Interviewer: What is the target, and where does the binder sit?

Designer: It is a molybdenum cofactor synthesis domain-containing protein from Micrococcales, possibly just one domain of it. The binder, a nanobody, sits against helices that mix charged side chains with hydrophobic ones.

Interviewer: The target sequence is: MGGVGAARFGAGRSAAVVVVSTPTARGLEDDRSGPRLVEWLRACGYECPSPRYAEDGGPVGDVLRELLGGGADSDGDAQRAPRVVVTTGGTGLNLADLTPQVTEALLDRQTPGIMHALWTAGLQSTPTAVMSQGVAGVAGTAFVVNLPGSTGGVRDGIAVLTPLLPHIQAQLEDCGEPPAL

The starting nanobody is: QVQLVESGGGLVQPGGSLRLSCAASGFEESGLGILEMGWFRQAPGQGLEAVAAITKSGDSTYYADSVKGRFTISRDNSKNTLYLQMNSLRAEDTAVYYCAAAVIGGRGPWSYFDYWGQGTLVTVSS

Folding the sequences together gives this model.
Amino acid sequence: MGGVGAARFGAGRSAAVVVVSTPTARGLEDDRSGPRLVEWLRACGYECPSPRYAEDGGPVGDVLRELLGGGADSDGDAQRAPRVVVTTGGTGLNLADLTPQVTEALLDRQTPGIMHALWTAGLQSTPTAVMSQGVAGVAGTAFVVNLPGSTGGVRDGIAVLTPLLPHIQAQLEDCGEPPAL
Amino acid sequence: QVQLVESGGGLVQPGGSLRLSCAASGFEESGLGILEMGWFRQAPGQGLEAVAAITKSGDSTYYADSVKGRFTISRDNSKNTLYLQMNSLRAEDTAVYYCAAAVIGGRGPWSYFDYWGQGTLVTVSS
């Protein structure tokens, strides 16, 4: 009974997508990674706005801090703090690829088993999947995960994370049984 | 059962217009949530080219550079139908056009799109 009829485990909750980009962040309407992740999270039932775009490093860090609770100190709209935050891009080996480092600094704990699952899925398609340096983990009641910017990385993220998110969410909310999926 | 059926192809002169349709059926009944739909094409002797795509909400579209300004993708969610309006057609637009859909939980190893139609031929010739 799990997956059918209960696919909207995100109902009543919000999610956010952050696209890590170079100086061409504006005008990214043709970038498919952000929009695809937003549509996925909406299909799961989350209230999920259009993607936030930011340059790697400090700007991505600033967006993540805002989403994970920084805004709650400044106004009353923080009631919709996300339960899921997904980044895409900025996970390579170039010195400018800083998304994992700025993300890790904000996590209470990492979930390396989830990253292992993502790498395992990627290895089905390409040996270079393990070169992605993303992290996944928990900040308060939010689950945060870095995905590669590629079509394959987004597809693998959707496939791996969809069955996991209701269980992660239930544990972080301390509500016991996850919604059936 | 899940099905994508294209229609609207045919022979047209350069500079003319055609509107392709793709009827999607069986997805909701099978528990499959559509995330995105798109049009792909394959000209004789060429590989498959992504032409245009649109998210289910309609919030985001993609167009190949070769068709920007001439083609418009749209959806009618009440009819589960995807459209491609093709204007200012050129000989190089001659191809078989395929409708495709990506769904949540899809496992296609080669692309984001999980389901494909059988195609409709568009011929642009004087």

Designer: Numbering runs sequentially along each chain, with no antibody scheme. All the structures and binding effects here are computed, and only experiments could confirm them.

Interviewer: Is the nanobody mutant with P109E and Y112D, both in CDR3, something I'd regret ordering?

Designer: No, predicted binding improves, and both mutations carry forward. Y112 rests against target R36 and R155, whereas the aspartate hydrogen-bonds to target T151 and makes a backbone hydrogen bond with R36. Position 109 loses its faint contact with target S125. Since the mutations come together, neither can take the credit.

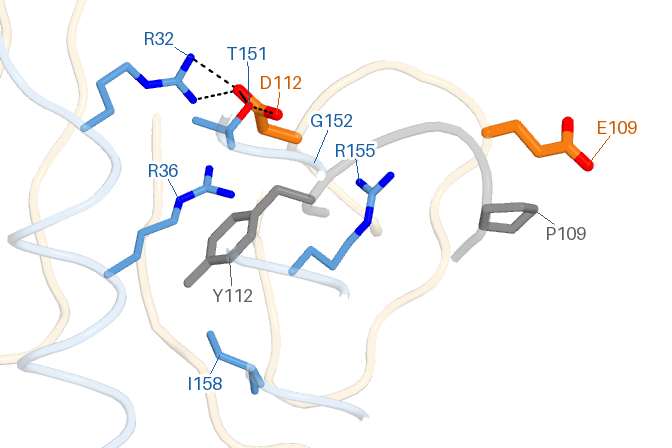
Y112D and P109E near target R36, T151 and R155, with old side chains gray, new ones orange and target residues blue. Here and below, any dashes link polar atoms that lie close in one sampled model; the text counts only contacts that most of the models share.

Interviewer: Is E36Y, in CDR1, tolerated without loss of affinity?

Designer: No, predicted affinity falls sharply. The binder's E36 forms a salt bridge with the target's R36, and with tyrosine there the nanobody cannot be placed reliably. A bulky, neutral ring is probably a poor substitute for a carboxylate facing arginine.

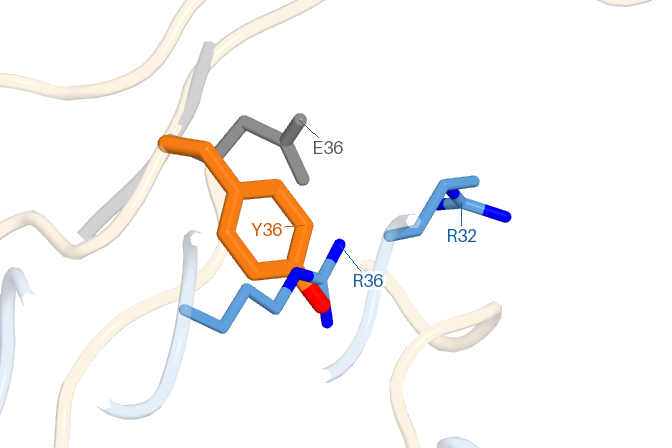
E36Y laid onto the earlier design's pose, beside target R32 and R36.

Interviewer: How would you classify W110N with D112Y: enhancing, neutral or detrimental?

Designer: Enhancing, in the prediction, so this becomes the best design so far. The restored tyrosine gives up aspartate's hydrogen bonds but lies against target R36, T151 and R155, with a backbone hydrogen bond to R155. Its ring may suit the long arginine side chains. Neither residue at CDR3 position 110 keeps a steady hold on the target, though that mutation could matter indirectly.

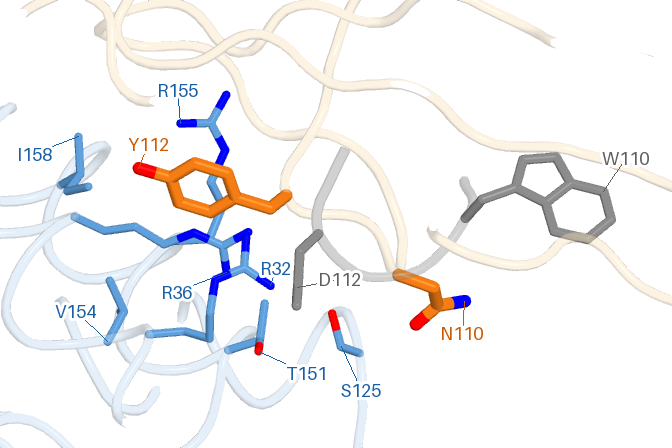
D112Y and W110N with target R36, S125, T151 and R155.

Interviewer: Does Y62D with Y112Q leave binding unchanged?

Designer: No, modelled binding goes down. In CDR2, Y62 leans on target R32, while the aspartate contacts target G27 and L28 instead. Glutamine at 112 hydrogen-bonds to target T151 but loses R155. Each mutation takes a ring away from an arginine, so either could be responsible.

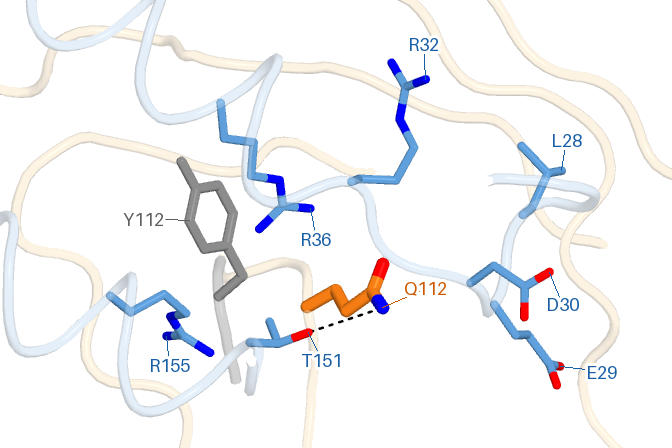
Y112Q with target R32, R36, T151 and R155.

Interviewer: Is the mutant with T55I and G106W an upgrade or a downgrade?

Designer: A large predicted downgrade. Position 55, in CDR2, moves from target E39 to P35 and R36. In CDR3, G106 has a backbone hydrogen bond to target R155, whereas tryptophan only grazes target A159. The whole nanobody shifts, suggesting that one or both larger residues fit poorly.

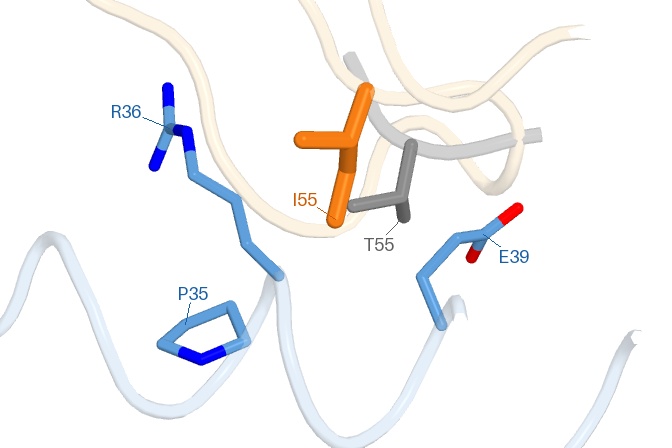
T55I with target P35, R36 and E39.

Interviewer: How do L35I and D59T alter the way the binder recognises the target?

Designer: Computed recognition worsens greatly. L35, in CDR1, nestles against target E39, W40 and I158, but isoleucine merely skims that area. Threonine at 59, in CDR2, loses aspartate's salt bridge to target R42. Lost packing and lost charge pairing could both contribute.

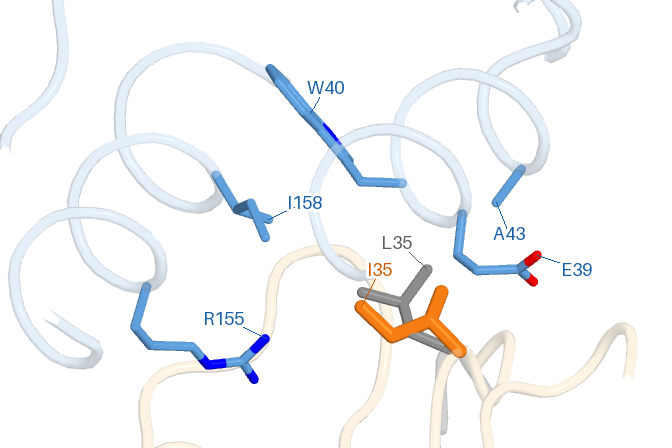
L35I with target E39, W40, A43 and I158.

Interviewer: Would I regret ordering L35I alone?

Designer: Probably, as predicted binding is far worse even with D59 intact. Isoleucine contacts target R36 and E39, losing leucine's fit against W40 and I158. The two are the same size, but isoleucine branches nearer the backbone, so shape appears to matter here.

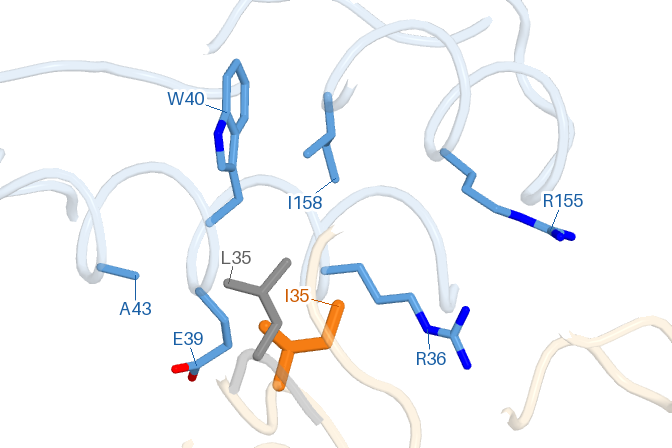
L35I with target R36, E39, W40 and I158.

Interviewer: Is T55Y with N110L tolerated?

Designer: No, much of the predicted affinity is lost. Tyrosine spreads from target E39 onto P35 and R36, but its neighbours pay: binder L35 loses its packing with E39, S57 its backbone hydrogen bond to E39, and S60 its packing with P35. Position 110 still has no lasting contact. Crowding by the ring is plausible, although this pair doesn't isolate it.

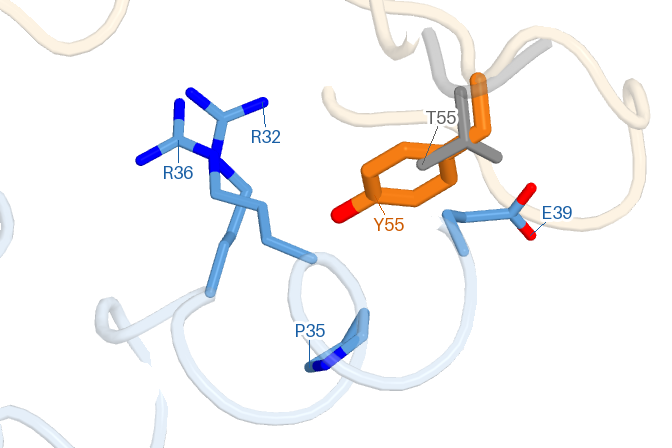
T55Y with target R32, P35, R36 and E39.

Interviewer: Is G108K with N110V enhancing, neutral or detrimental?

Designer: Detrimental to computed affinity. CDR3 position 108 only brushes target R155 before and after, and neither residue at 110 has a stable partner on the target. The contacts don't explain the loss.

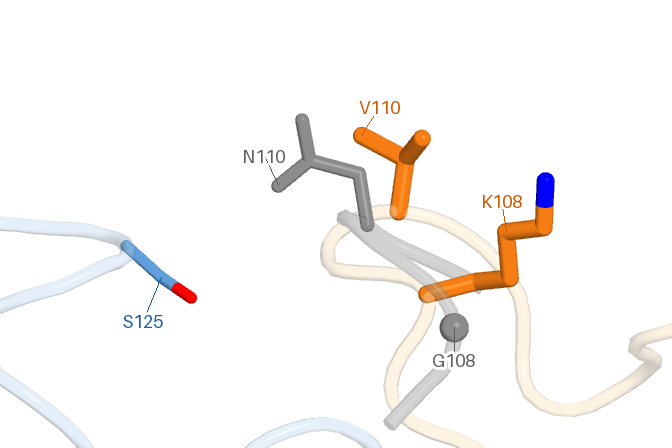
G108K and N110V with target S125.

Interviewer: Does G33I leave binding unchanged?

Designer: No, predicted binding goes up, and I33 joins the best design so far. This CDR1 glycine has no regular target contact, and isoleucine just reaches target A43. It may steady the loop or add a little hydrophobic cover, but so light a touch doesn't establish the reason.

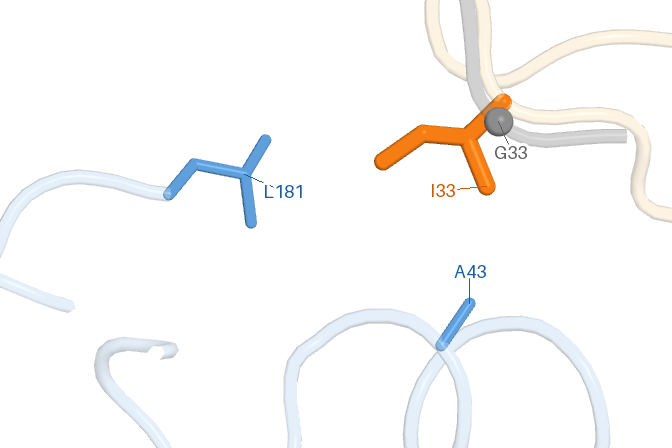
G33I with target A43 and L181.

Interviewer: For binding, is S111K with Y112F an upgrade or a downgrade?

Designer: A downgrade, as modelled. Lysine at 111 loses serine's glancing contact with target R155. Phenylalanine sits against target R32, R36, T151 and V154, and its backbone hydrogen bond goes to R36 instead of R155. Binder L35 also loses target I158. A ring alone may not be enough, though the lysine could share the blame.

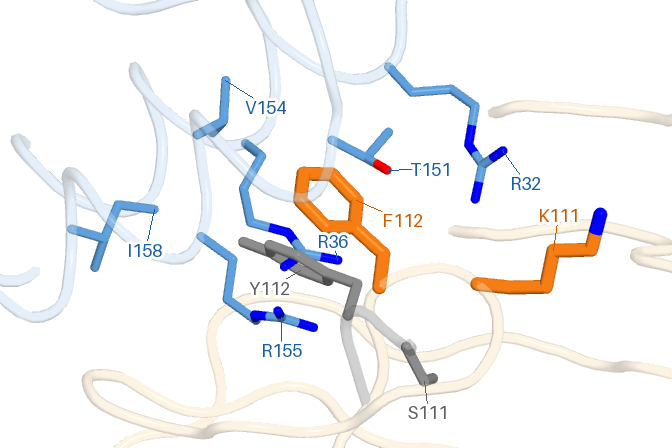
Y112F and S111K with target R32, R36, T151, V154 and R155.

Interviewer: How does Y112D by itself alter recognition?

Designer: Predicted recognition worsens. Aspartate gains a salt bridge to target R32 and a hydrogen bond to T151, but gives up tyrosine's packing against R36 and R155 and the backbone bond to R155. Binder K56 also loses its backbone hydrogen bond to target E39. The earlier gain with this mutation may therefore have come from P109E, although the surrounding sequence now differs.

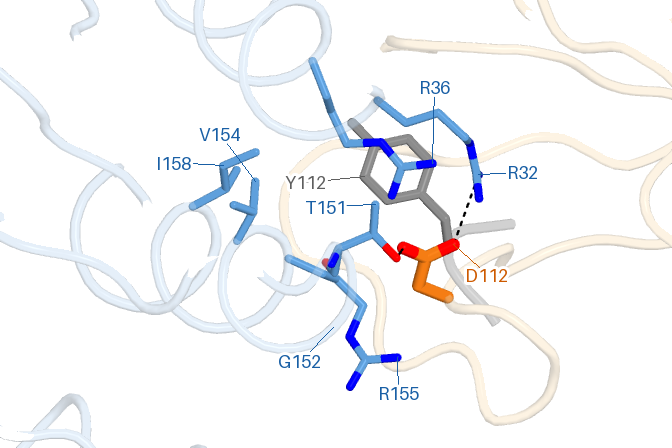
Y112D with target R32, R36, T151 and R155.

Interviewer: Is T55K an order I'd regret?

Designer: Probably, since binding is expected to be much weaker. T55 sits against target E39, so lysine might seem to offer a salt bridge, yet no dependable bound arrangement emerges. As with isoleucine and tyrosine, the larger side chain may lack room.

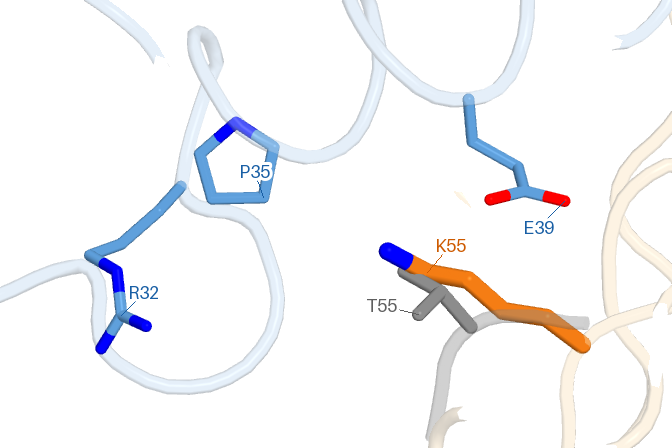
T55K with target R32, P35 and E39.

Interviewer: Can the binder take E36Y with G108D and keep its affinity?

Designer: No, computed affinity drops steeply. Binder E36 forms salt bridges with target R32 and R36, while G108 hardly meets target R155. The mutant's placement is too uncertain to describe new contacts. E36Y alone has the same effect in the earlier design, so it is the likelier cause.

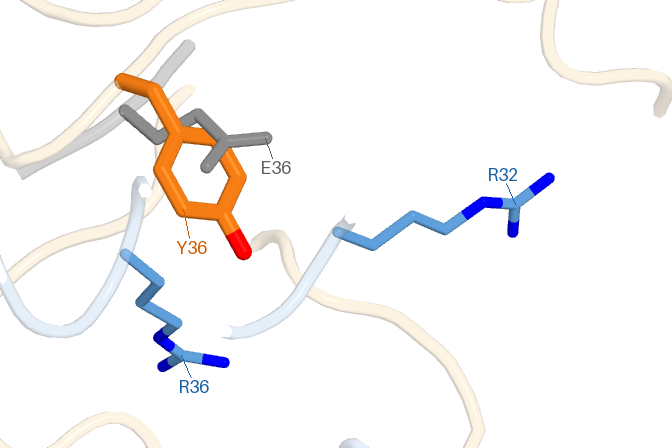
E36Y with target R32 and R36.

Interviewer: How would you classify S111N with Y112R?

Designer: Detrimental to predicted affinity. Position 111 trades a light touch on target R155 for one on R36. Arginine at 112 contacts target T151 and G152 but brings positive charge close to R155, where tyrosine had packed. The nanobody changes position, and repulsion may be part of the reason.

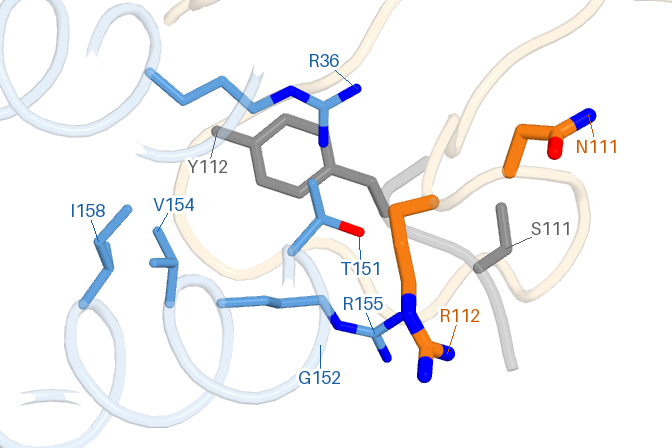
Y112R and S111N with target R36, T151, G152 and R155.

Interviewer: Does binding stay the same with T61Y and Y112D?

Designer: No, modelled binding falls a long way. In CDR2, T61 lightly meets target R32, and tyrosine there finds no consistent partner. D112 hydrogen-bonds to target T151 and the backbone of G152, but again loses R155. The drop exceeds that of Y112D alone, suggesting an added cost from T61Y that the contacts don't clearly explain.

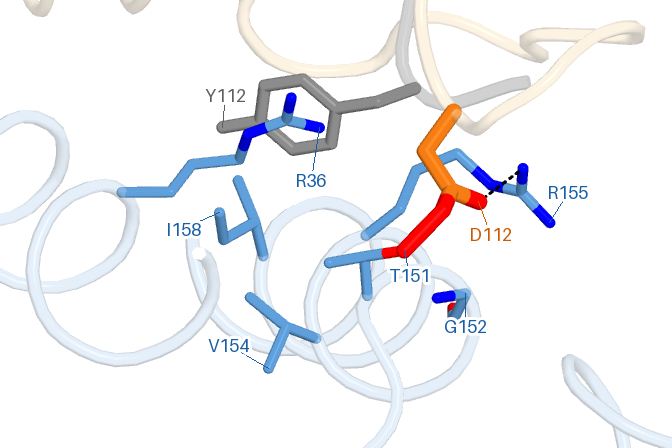
Y112D with target R36, T151, G152 and R155.

Interviewer: Is S57E with D114E an upgrade or a downgrade?

Designer: A severe downgrade in predicted binding. S57, in CDR2, hydrogen-bonds to target E39 through both side chain and backbone. Glutamate keeps the backbone bond but sets a negative charge beside E39, and binder K56 loses its bond there. In CDR3, E114 preserves aspartate's salt bridge with target R155, so S57E is the more likely culprit, though it isn't isolated.

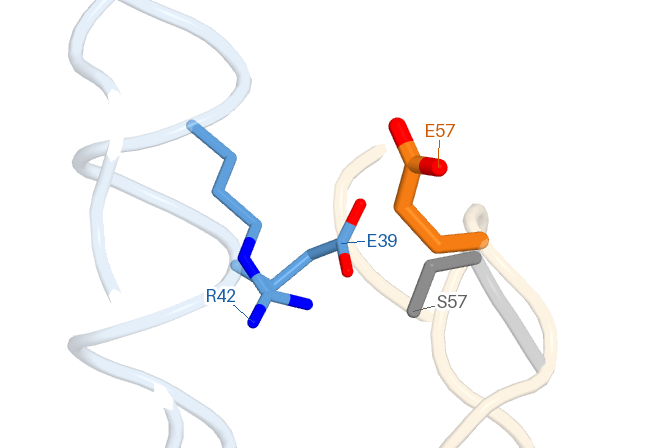
S57E with target E39 and R42.

Interviewer: Which design ranks best overall?

Designer: The one carrying G33I, P109E and W110N, with tyrosine at 112 as at the start. Its predicted binding is far better than the starting design's, and its interface is modelled with confidence.

Its sequence is: QVQLVESGGGLVQPGGSLRLSCAASGFEESGLIILEMGWFRQAPGQGLEAVAAITKSGDSTYYADSVKGRFTISRDNSKNTLYLQMNSLRAEDTAVYYCAAAVIGGRGENSYFDYWGQGTLVTVSS

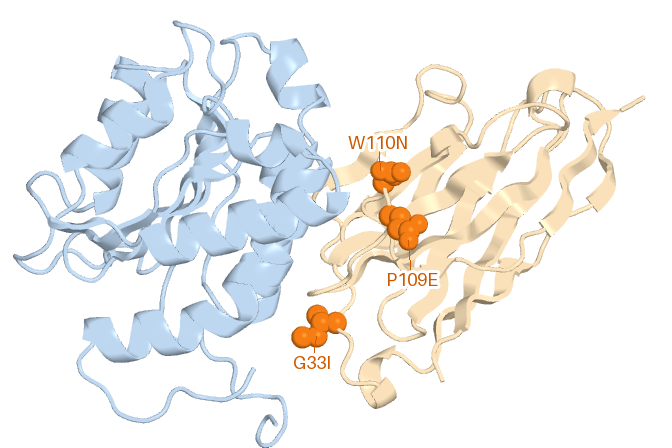
The final complex, with the target pale blue, the binder pale orange and the side chains of G33I, P109E and W110N as orange spheres.

Interviewer: What does this target want from a binder?

Designer: The predictions favor acidic residues facing its arginines: binder E36 against target R32 and R36, D59 against R42, and D114 against R155. Around target W40 they favor hydrophobic packing, supplied by binder I104 and specifically leucine at 35. Around target E39 they favor the binder's small, polar T55 and S57, with backbone hydrogen bonds from CDR2. At 112 they prefer tyrosine, the only residue tried there that packs against target R155, and at the edge they prefer isoleucine to glycine at 33.

They argue against bulk at 55, isoleucine at 35 and replacing the acid at 36 with a ring. Less directly, they also disfavor placing like charges beside target E39 or R155. New contacts seem to be worth little here when they displace those that already hold the loops against the helices.